# The interface between a minibinder and a trypanosomatid RNA polymerase-like protein

The surface covered by the binder consists mostly of β-strands, with an exposed strand edge, a hydrophobic patch beside it and charged residues around the rim. It belongs to an RNA polymerase-like protein from Trypanosomatidae, and the binder is a miniprotein of 66 residues. All structures and outcomes described here are computed, with no laboratory measurement behind them.

Target sequence: MFYKMELHKIIKVEPHMLGRTLHRHLARYLRNAVEGHPLQMPLIKGSNGESVRVDQSSSAVIIAVLDILNTESLEGRVLDDGGVSFLLHYEALVFKLHRGEVVDLMVVGVEREGWWGSVVGVGKMYISRGQMGNEWVYESDGVEGVWITKDGSRSVKSGEIVRVRVVAETPQSEGVVAIGSMIGKYLGTL

Starting binder: SHVKELEPNSEEFNEIVIQVFKRFLSEGKAKGEKAVQRVKLQFKMFGVAVPESAAEKLEKEFKKIQ

In the starting model, the binder's N-terminal segment pairs with the strand edge, its H2, K4 and L6 forming backbone hydrogen bonds with target E6, K4 and F2, respectively. The binder's first helix lies across target F2, A64, L66 and L93 and forms salt bridges with target K4, R31 and E35. Its second helix rests against target F2 and V120. Each trial makes one substitution in the template, meaning the best design so far, and is judged against it.

## The second helix and the paired strand

As a result of K44R, the substitution in the first trial, predicted affinity holds. The lysine, on the binder's second helix, has no stable contact with the target, and the arginine only grazes target D104 and I161. Arginine can pair with aspartate, but no salt bridge appears here, and the starting design remains the template.

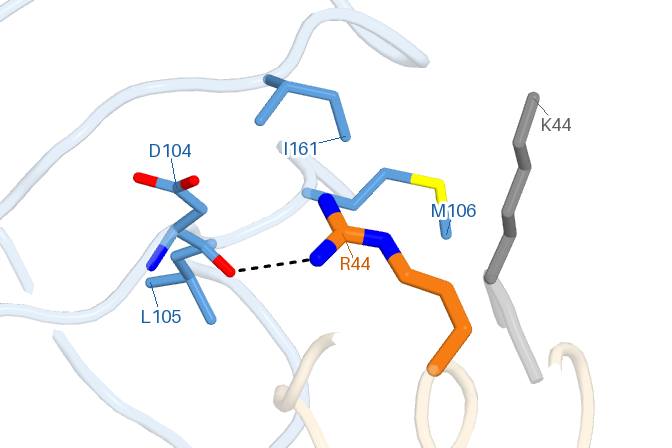
K44R is shown with the old side chain in gray, the new one in orange and target D104, L105, M106 and I161 in blue. Throughout, dashed lines are the polar contacts of just the one model drawn; the description keeps to bonds found in a majority of the models.

For L6F, the binding outlook is likely negative. Binder L6 sits in the loop just after the strand and packs against target F2, Y3 and K4. Phenylalanine keeps these contacts and the backbone hydrogen bond, and also reaches target L93. No lost contact explains the decline, though the larger, flatter ring may fit the site less comfortably. Leucine stays.

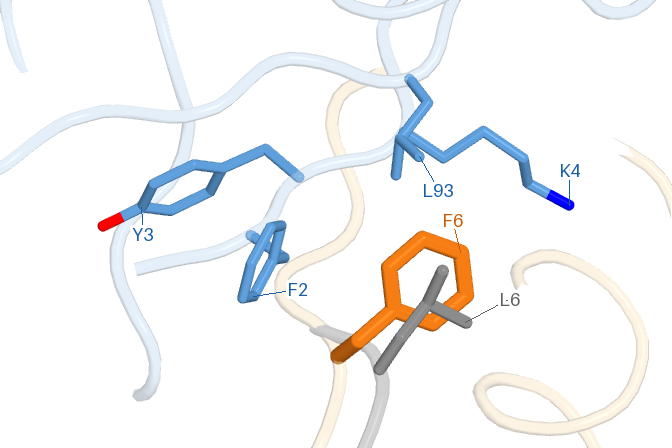
L6F is shown beside target F2, Y3, K4 and L93.

The L6D variant is expected to bind the target far less tightly than the template. The binder can no longer be placed with confidence, so no contacts can be assigned to the aspartate. A plausible reading is that a short, charged side chain cannot replace leucine's packing against target F2, Y3 and K4, and is costly to withdraw from water. The substitution is discarded.

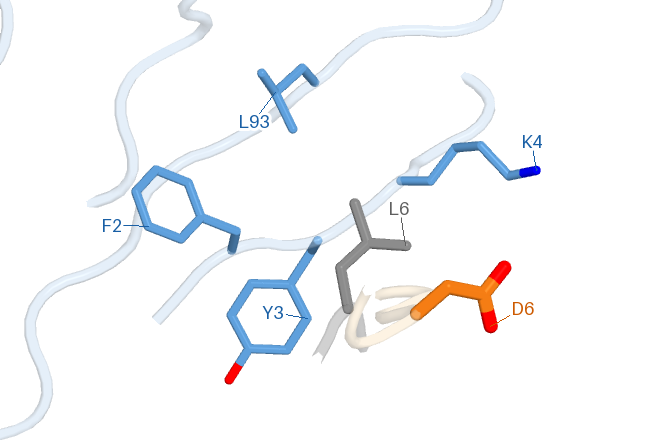
The L6D variant is laid onto the template's pose, near target F2, Y3, K4 and L93.

The computed verdict on E5L is that binding is essentially unaffected. At this position in the binder's strand, glutamate and leucine both lie against target M1 and Y3. The contact probably depends on the hydrocarbon portion that the two side chains share, with little role for the charge. The template keeps E5.

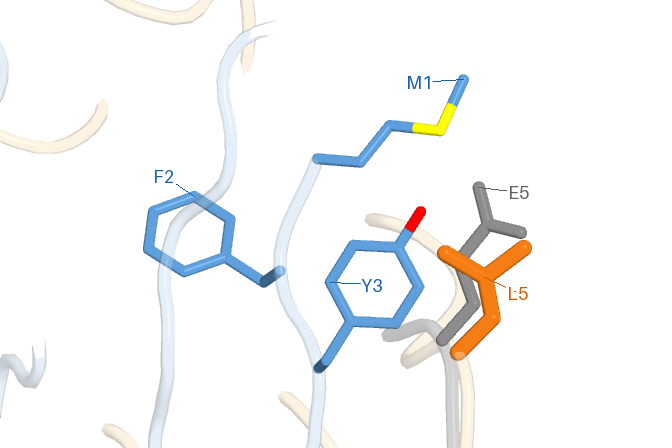
E5L is shown with target M1, F2 and Y3.

The L6G variant is predicted to show much weaker binding than the template. Glycine removes the side chain that rests on target F2, Y3 and K4, and again no reliable bound arrangement emerges. Glycine can still make backbone hydrogen bonds, so lost packing and a more flexible loop are the likelier causes. Leucine is retained, and the three substitutions together suggest a site suited to a medium-sized aliphatic group.

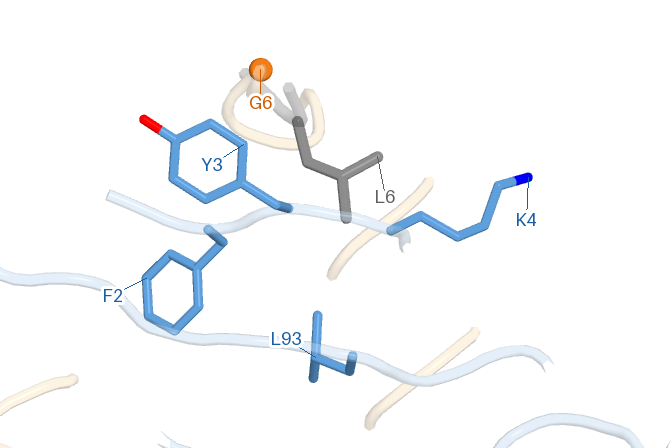
The L6G variant is superimposed on the template's pose, with target F2, Y3, K4 and L93.

## The end of the first helix and the N-terminus

With E27D, modelled affinity stays about level. Binder E27, on the first helix, forms a salt bridge with target R31, and the shorter aspartate preserves it, so either acid appears to serve. Elsewhere, binder F46 gains contact with target G36 and I63, and binder V48 with target F95. These additions bring no clear benefit, and the template is unchanged.

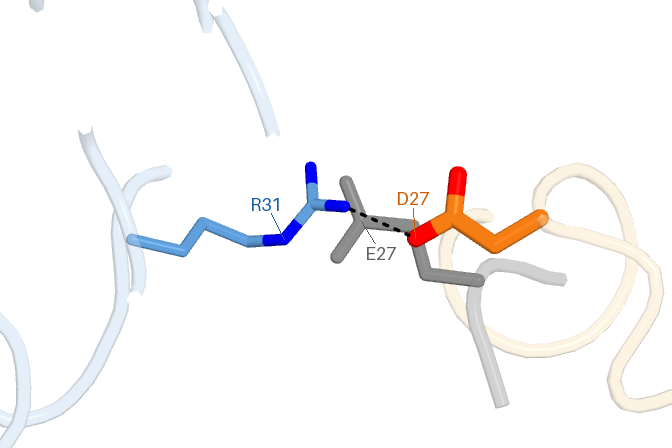
E27D is shown with target R31, the old binder laid onto the new pose.

The binding outlook for H2V is likely neutral. Histidine and valine, in the binder's N-terminal loop, each touch target E6 and share a backbone hydrogen bond with it. That bond needs no particular side chain, which may explain the tolerance. Binder F46 and V48 again pick up target I63 and F95, respectively, but the substitution is not carried forward.

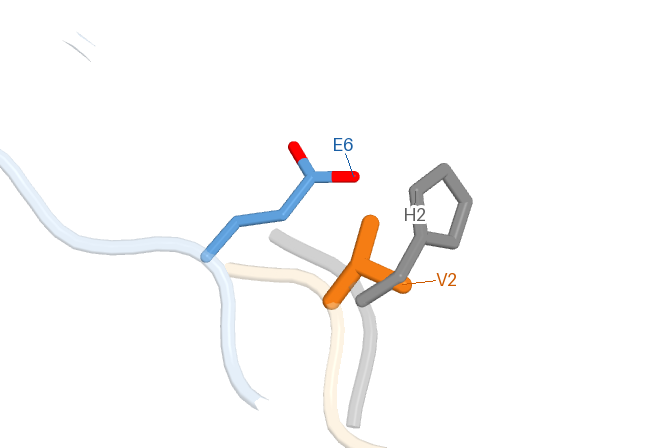
H2V is shown next to target E6.

The G28A variant is predicted to bind the target far more tightly than the template. Neither residue at this first-helix position makes a lasting contact with the target, and the changes appear elsewhere. Binder F46 gains target I63, binder V48 gains target D104 and I161, and binder Q19 loses its hydrogen bond to the backbone of target L66.

Alanine favors a helical backbone more than glycine does, so it may steady the first helix and help seat the second. This remains an inference, and the I63 contact is unlikely to be the whole explanation, since it also appears with E27D and H2V. The G28A variant becomes the template.

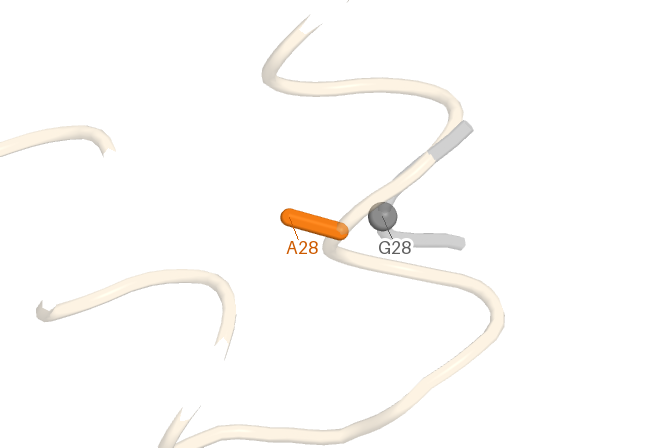
G28A is shown on the binder, with no target residue close enough to be drawn.

## The face of the second helix and the N-terminal tip

For A49F, the prediction comes down to little change in binding. The alanine, on the second helix, only brushes target M1, D104 and V120, whereas phenylalanine settles against target M1, F2, F95, V103, V119 and V120. Meanwhile, binder F46 loses target I63. The new packing may be offset by this disturbance of a neighbor, and A49 is kept.

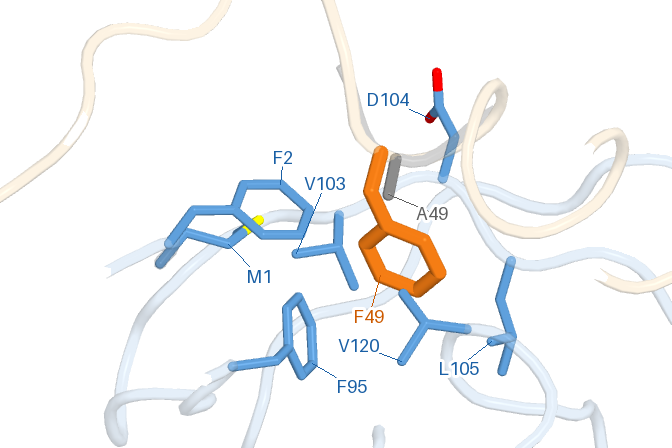
A49F is shown among target M1, F2, F95, V103, D104, L105 and V120.

The M45H variant is expected to show binding on par with the template. On the second helix, methionine lies against target M106, S118, V120 and G121, and histidine covers the same residues without adding a hydrogen bond. The site thus seems to accept a more polar side chain that packs similarly. The template is left as it is.

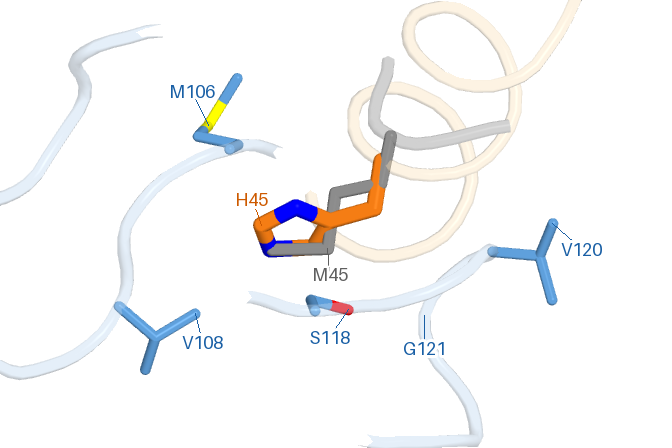
M45H is shown with target M106, V108, S118, V120 and G121.

As a result of Q42F, predicted affinity decreases. Binder Q42, also on the second helix, rests on target G121. Phenylalanine extends that contact to target I63 and V122, and binder Q19 recovers its hydrogen bond to the backbone of target L66. These gains do not explain the result, although a rigid ring may suit the target's loop less well than a flexible, polar amide. Glutamine is retained.

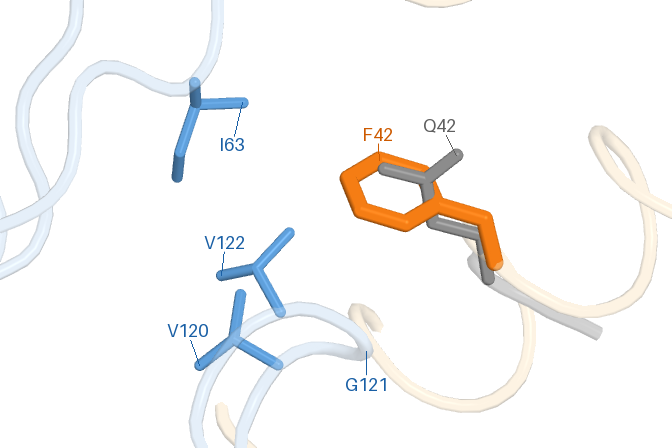
Q42F is shown beside target I63, V120, G121 and V122.

S1N has a binding outlook that is likely neutral. Serine and asparagine, at the very tip of the binder, both make only glancing contact with target E6. Exchanging small polar residues at a chain end presumably alters little, and S1 stays.

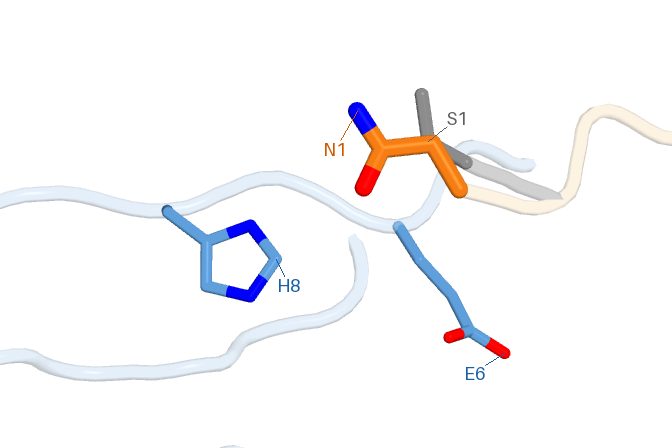
S1N is shown near target E6 and H8.

The F46N variant should, by prediction, bind the target far less tightly than the template. From the second helix, phenylalanine spans target F2, I63 and V120, while asparagine reaches only V120. Binder V48 also loses target D104 and binder V50 loses target F2, although the bond from binder Q19 to the backbone of target L66 returns. A small polar amide probably cannot fill this hydrophobic patch or hold its neighbors in place, and F46 is kept.

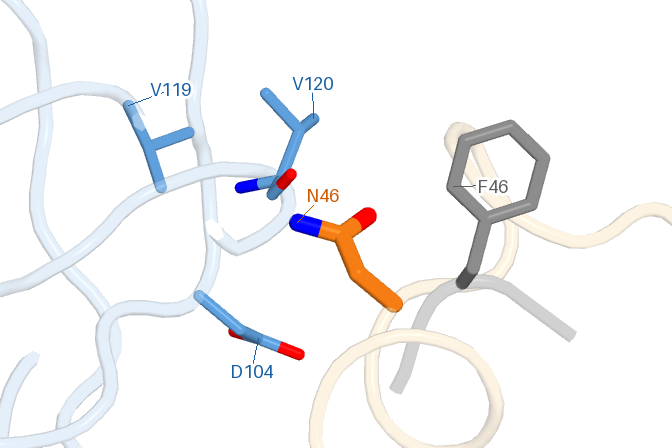
F46N is shown with target D104, V119 and V120, the old binder laid onto the new pose.

## Positions across the three helices

The computed verdict on F13K is poorer binding. Binder F13, on the first helix, packs against target F2. Lysine still touches that residue, but binder V48 loses contact with target I161. A flexible, charged chain is probably an inferior partner for the target's aromatic ring, and it may also support the binder's fold less well. The substitution is rejected.

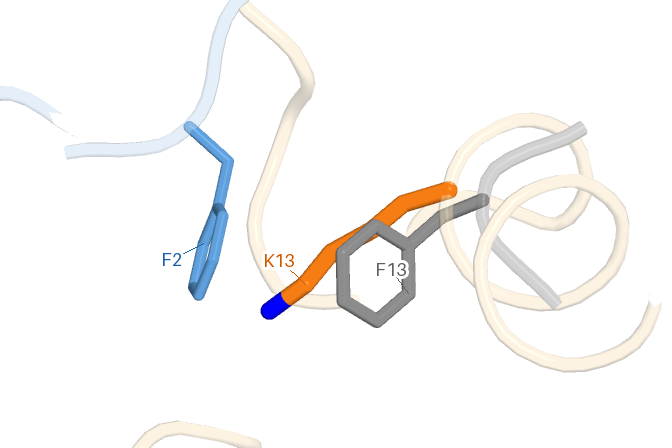
F13K is shown with target F2, the old binder superimposed on the new pose.

The I16W variant is expected to bind about as well as the template. Isoleucine, a turn further along the first helix, contacts target L66 and L93. Tryptophan keeps only L66, and the packing between binder K4 and target K4 is lost. The position appears to tolerate a larger hydrophobic group without profiting from it, so I16 remains.

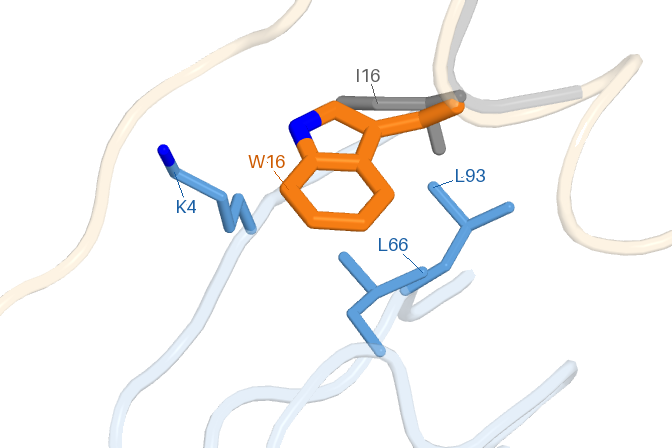
I16W is shown alongside target K4, L66 and L93.

Following E59K, predicted affinity holds steady. Neither glutamate nor lysine at this position on the binder's third helix has a persistent contact with the target. The charge reversal presumably matters little for that reason, and it is not adopted.

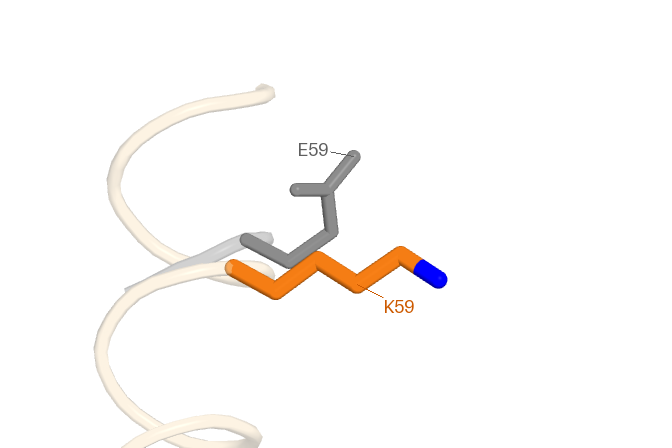
E59K is shown on the binder, with no target residue near enough to appear.

For M45E, the binding outlook is likely positive. Methionine on the second helix offers only packing, against target M106, S118, V120 and G121. Glutamate gives up M106 but still lies against S118 and V120, and it forms hydrogen bonds with target S118 and the backbone of target G121. Binder Q42 also gains packing on target V120, while that between binder K4 and target K4 is lost.

A carboxylate is a good acceptor for a serine hydroxyl and a backbone amide. Since histidine here forms no such bonds and brings no predicted gain, the hydrogen bonds are the probable source of the improvement. M45E is carried forward.

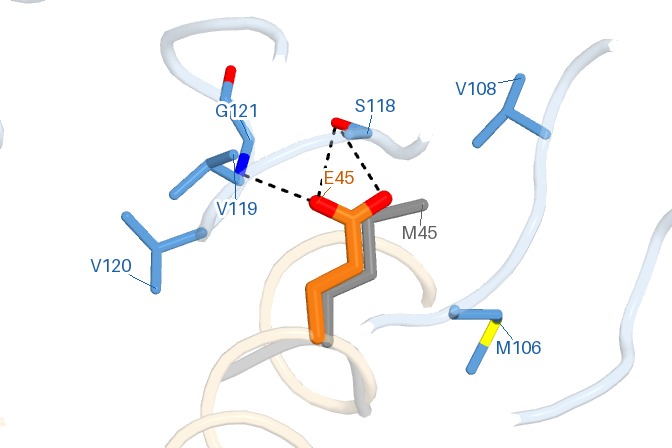
M45E is shown with target M106, V108, S118, V119, V120 and G121.

## The interface as a whole

The best design combines G28A and M45E. It is predicted to bind far better than the starting design, and its interface is modelled with confidence.

Final binder: SHVKELEPNSEEFNEIVIQVFKRFLSEAKAKGEKAVQRVKLQFKEFGVAVPESAAEKLEKEFKKIQ

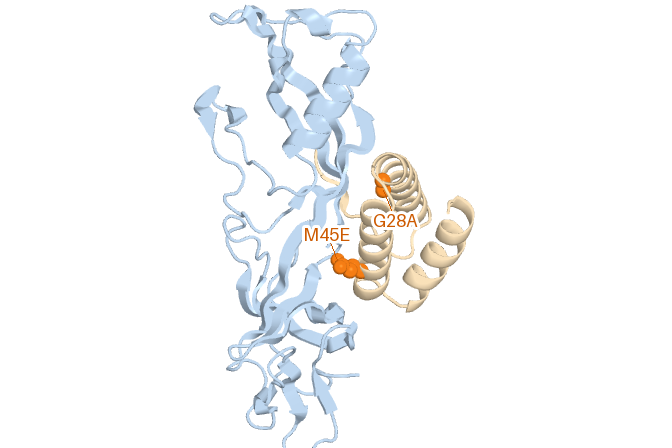
The whole final complex is shown with the target in pale blue, the binder in pale orange and the side chains changed by G28A and M45E as orange spheres.

The predictions favor a binder that pairs its backbone with the target's strand from F2 to E6 and covers the adjoining hydrophobic patch. Among the binder positions tested, 6 and 46 are the most vulnerable. Position 6 does best with leucine against target F2, Y3 and K4, and position 46 with phenylalanine across target F2, I63 and V120. An aromatic ring at binder position 13 is also preferred against target F2. Binder V20 and F24 on target A64, and the salt bridges from binder E12 and R23, are present in the model but untested.

Around this core, the favored binder residues are glutamate at 45, accepting hydrogen bonds from target S118 and G121, and glutamine at 42, which in the final model bonds to the backbone of target V120. Alanine is strongly preferred to glycine at 28, even without a direct contact. Either acid serves at 27, and either isoleucine or tryptophan at 16, while binder positions 1, 2, 5, 44, 49 and 59 each tolerate the one substitution tried.

The predictions argue against aspartate or glycine at binder position 6, a small polar residue at 46 and lysine at 13. They also discourage adding bulk merely to touch more of the target, since phenylalanine enlarges the contact at binder positions 6, 42 and 49 without improving predicted binding at any of them.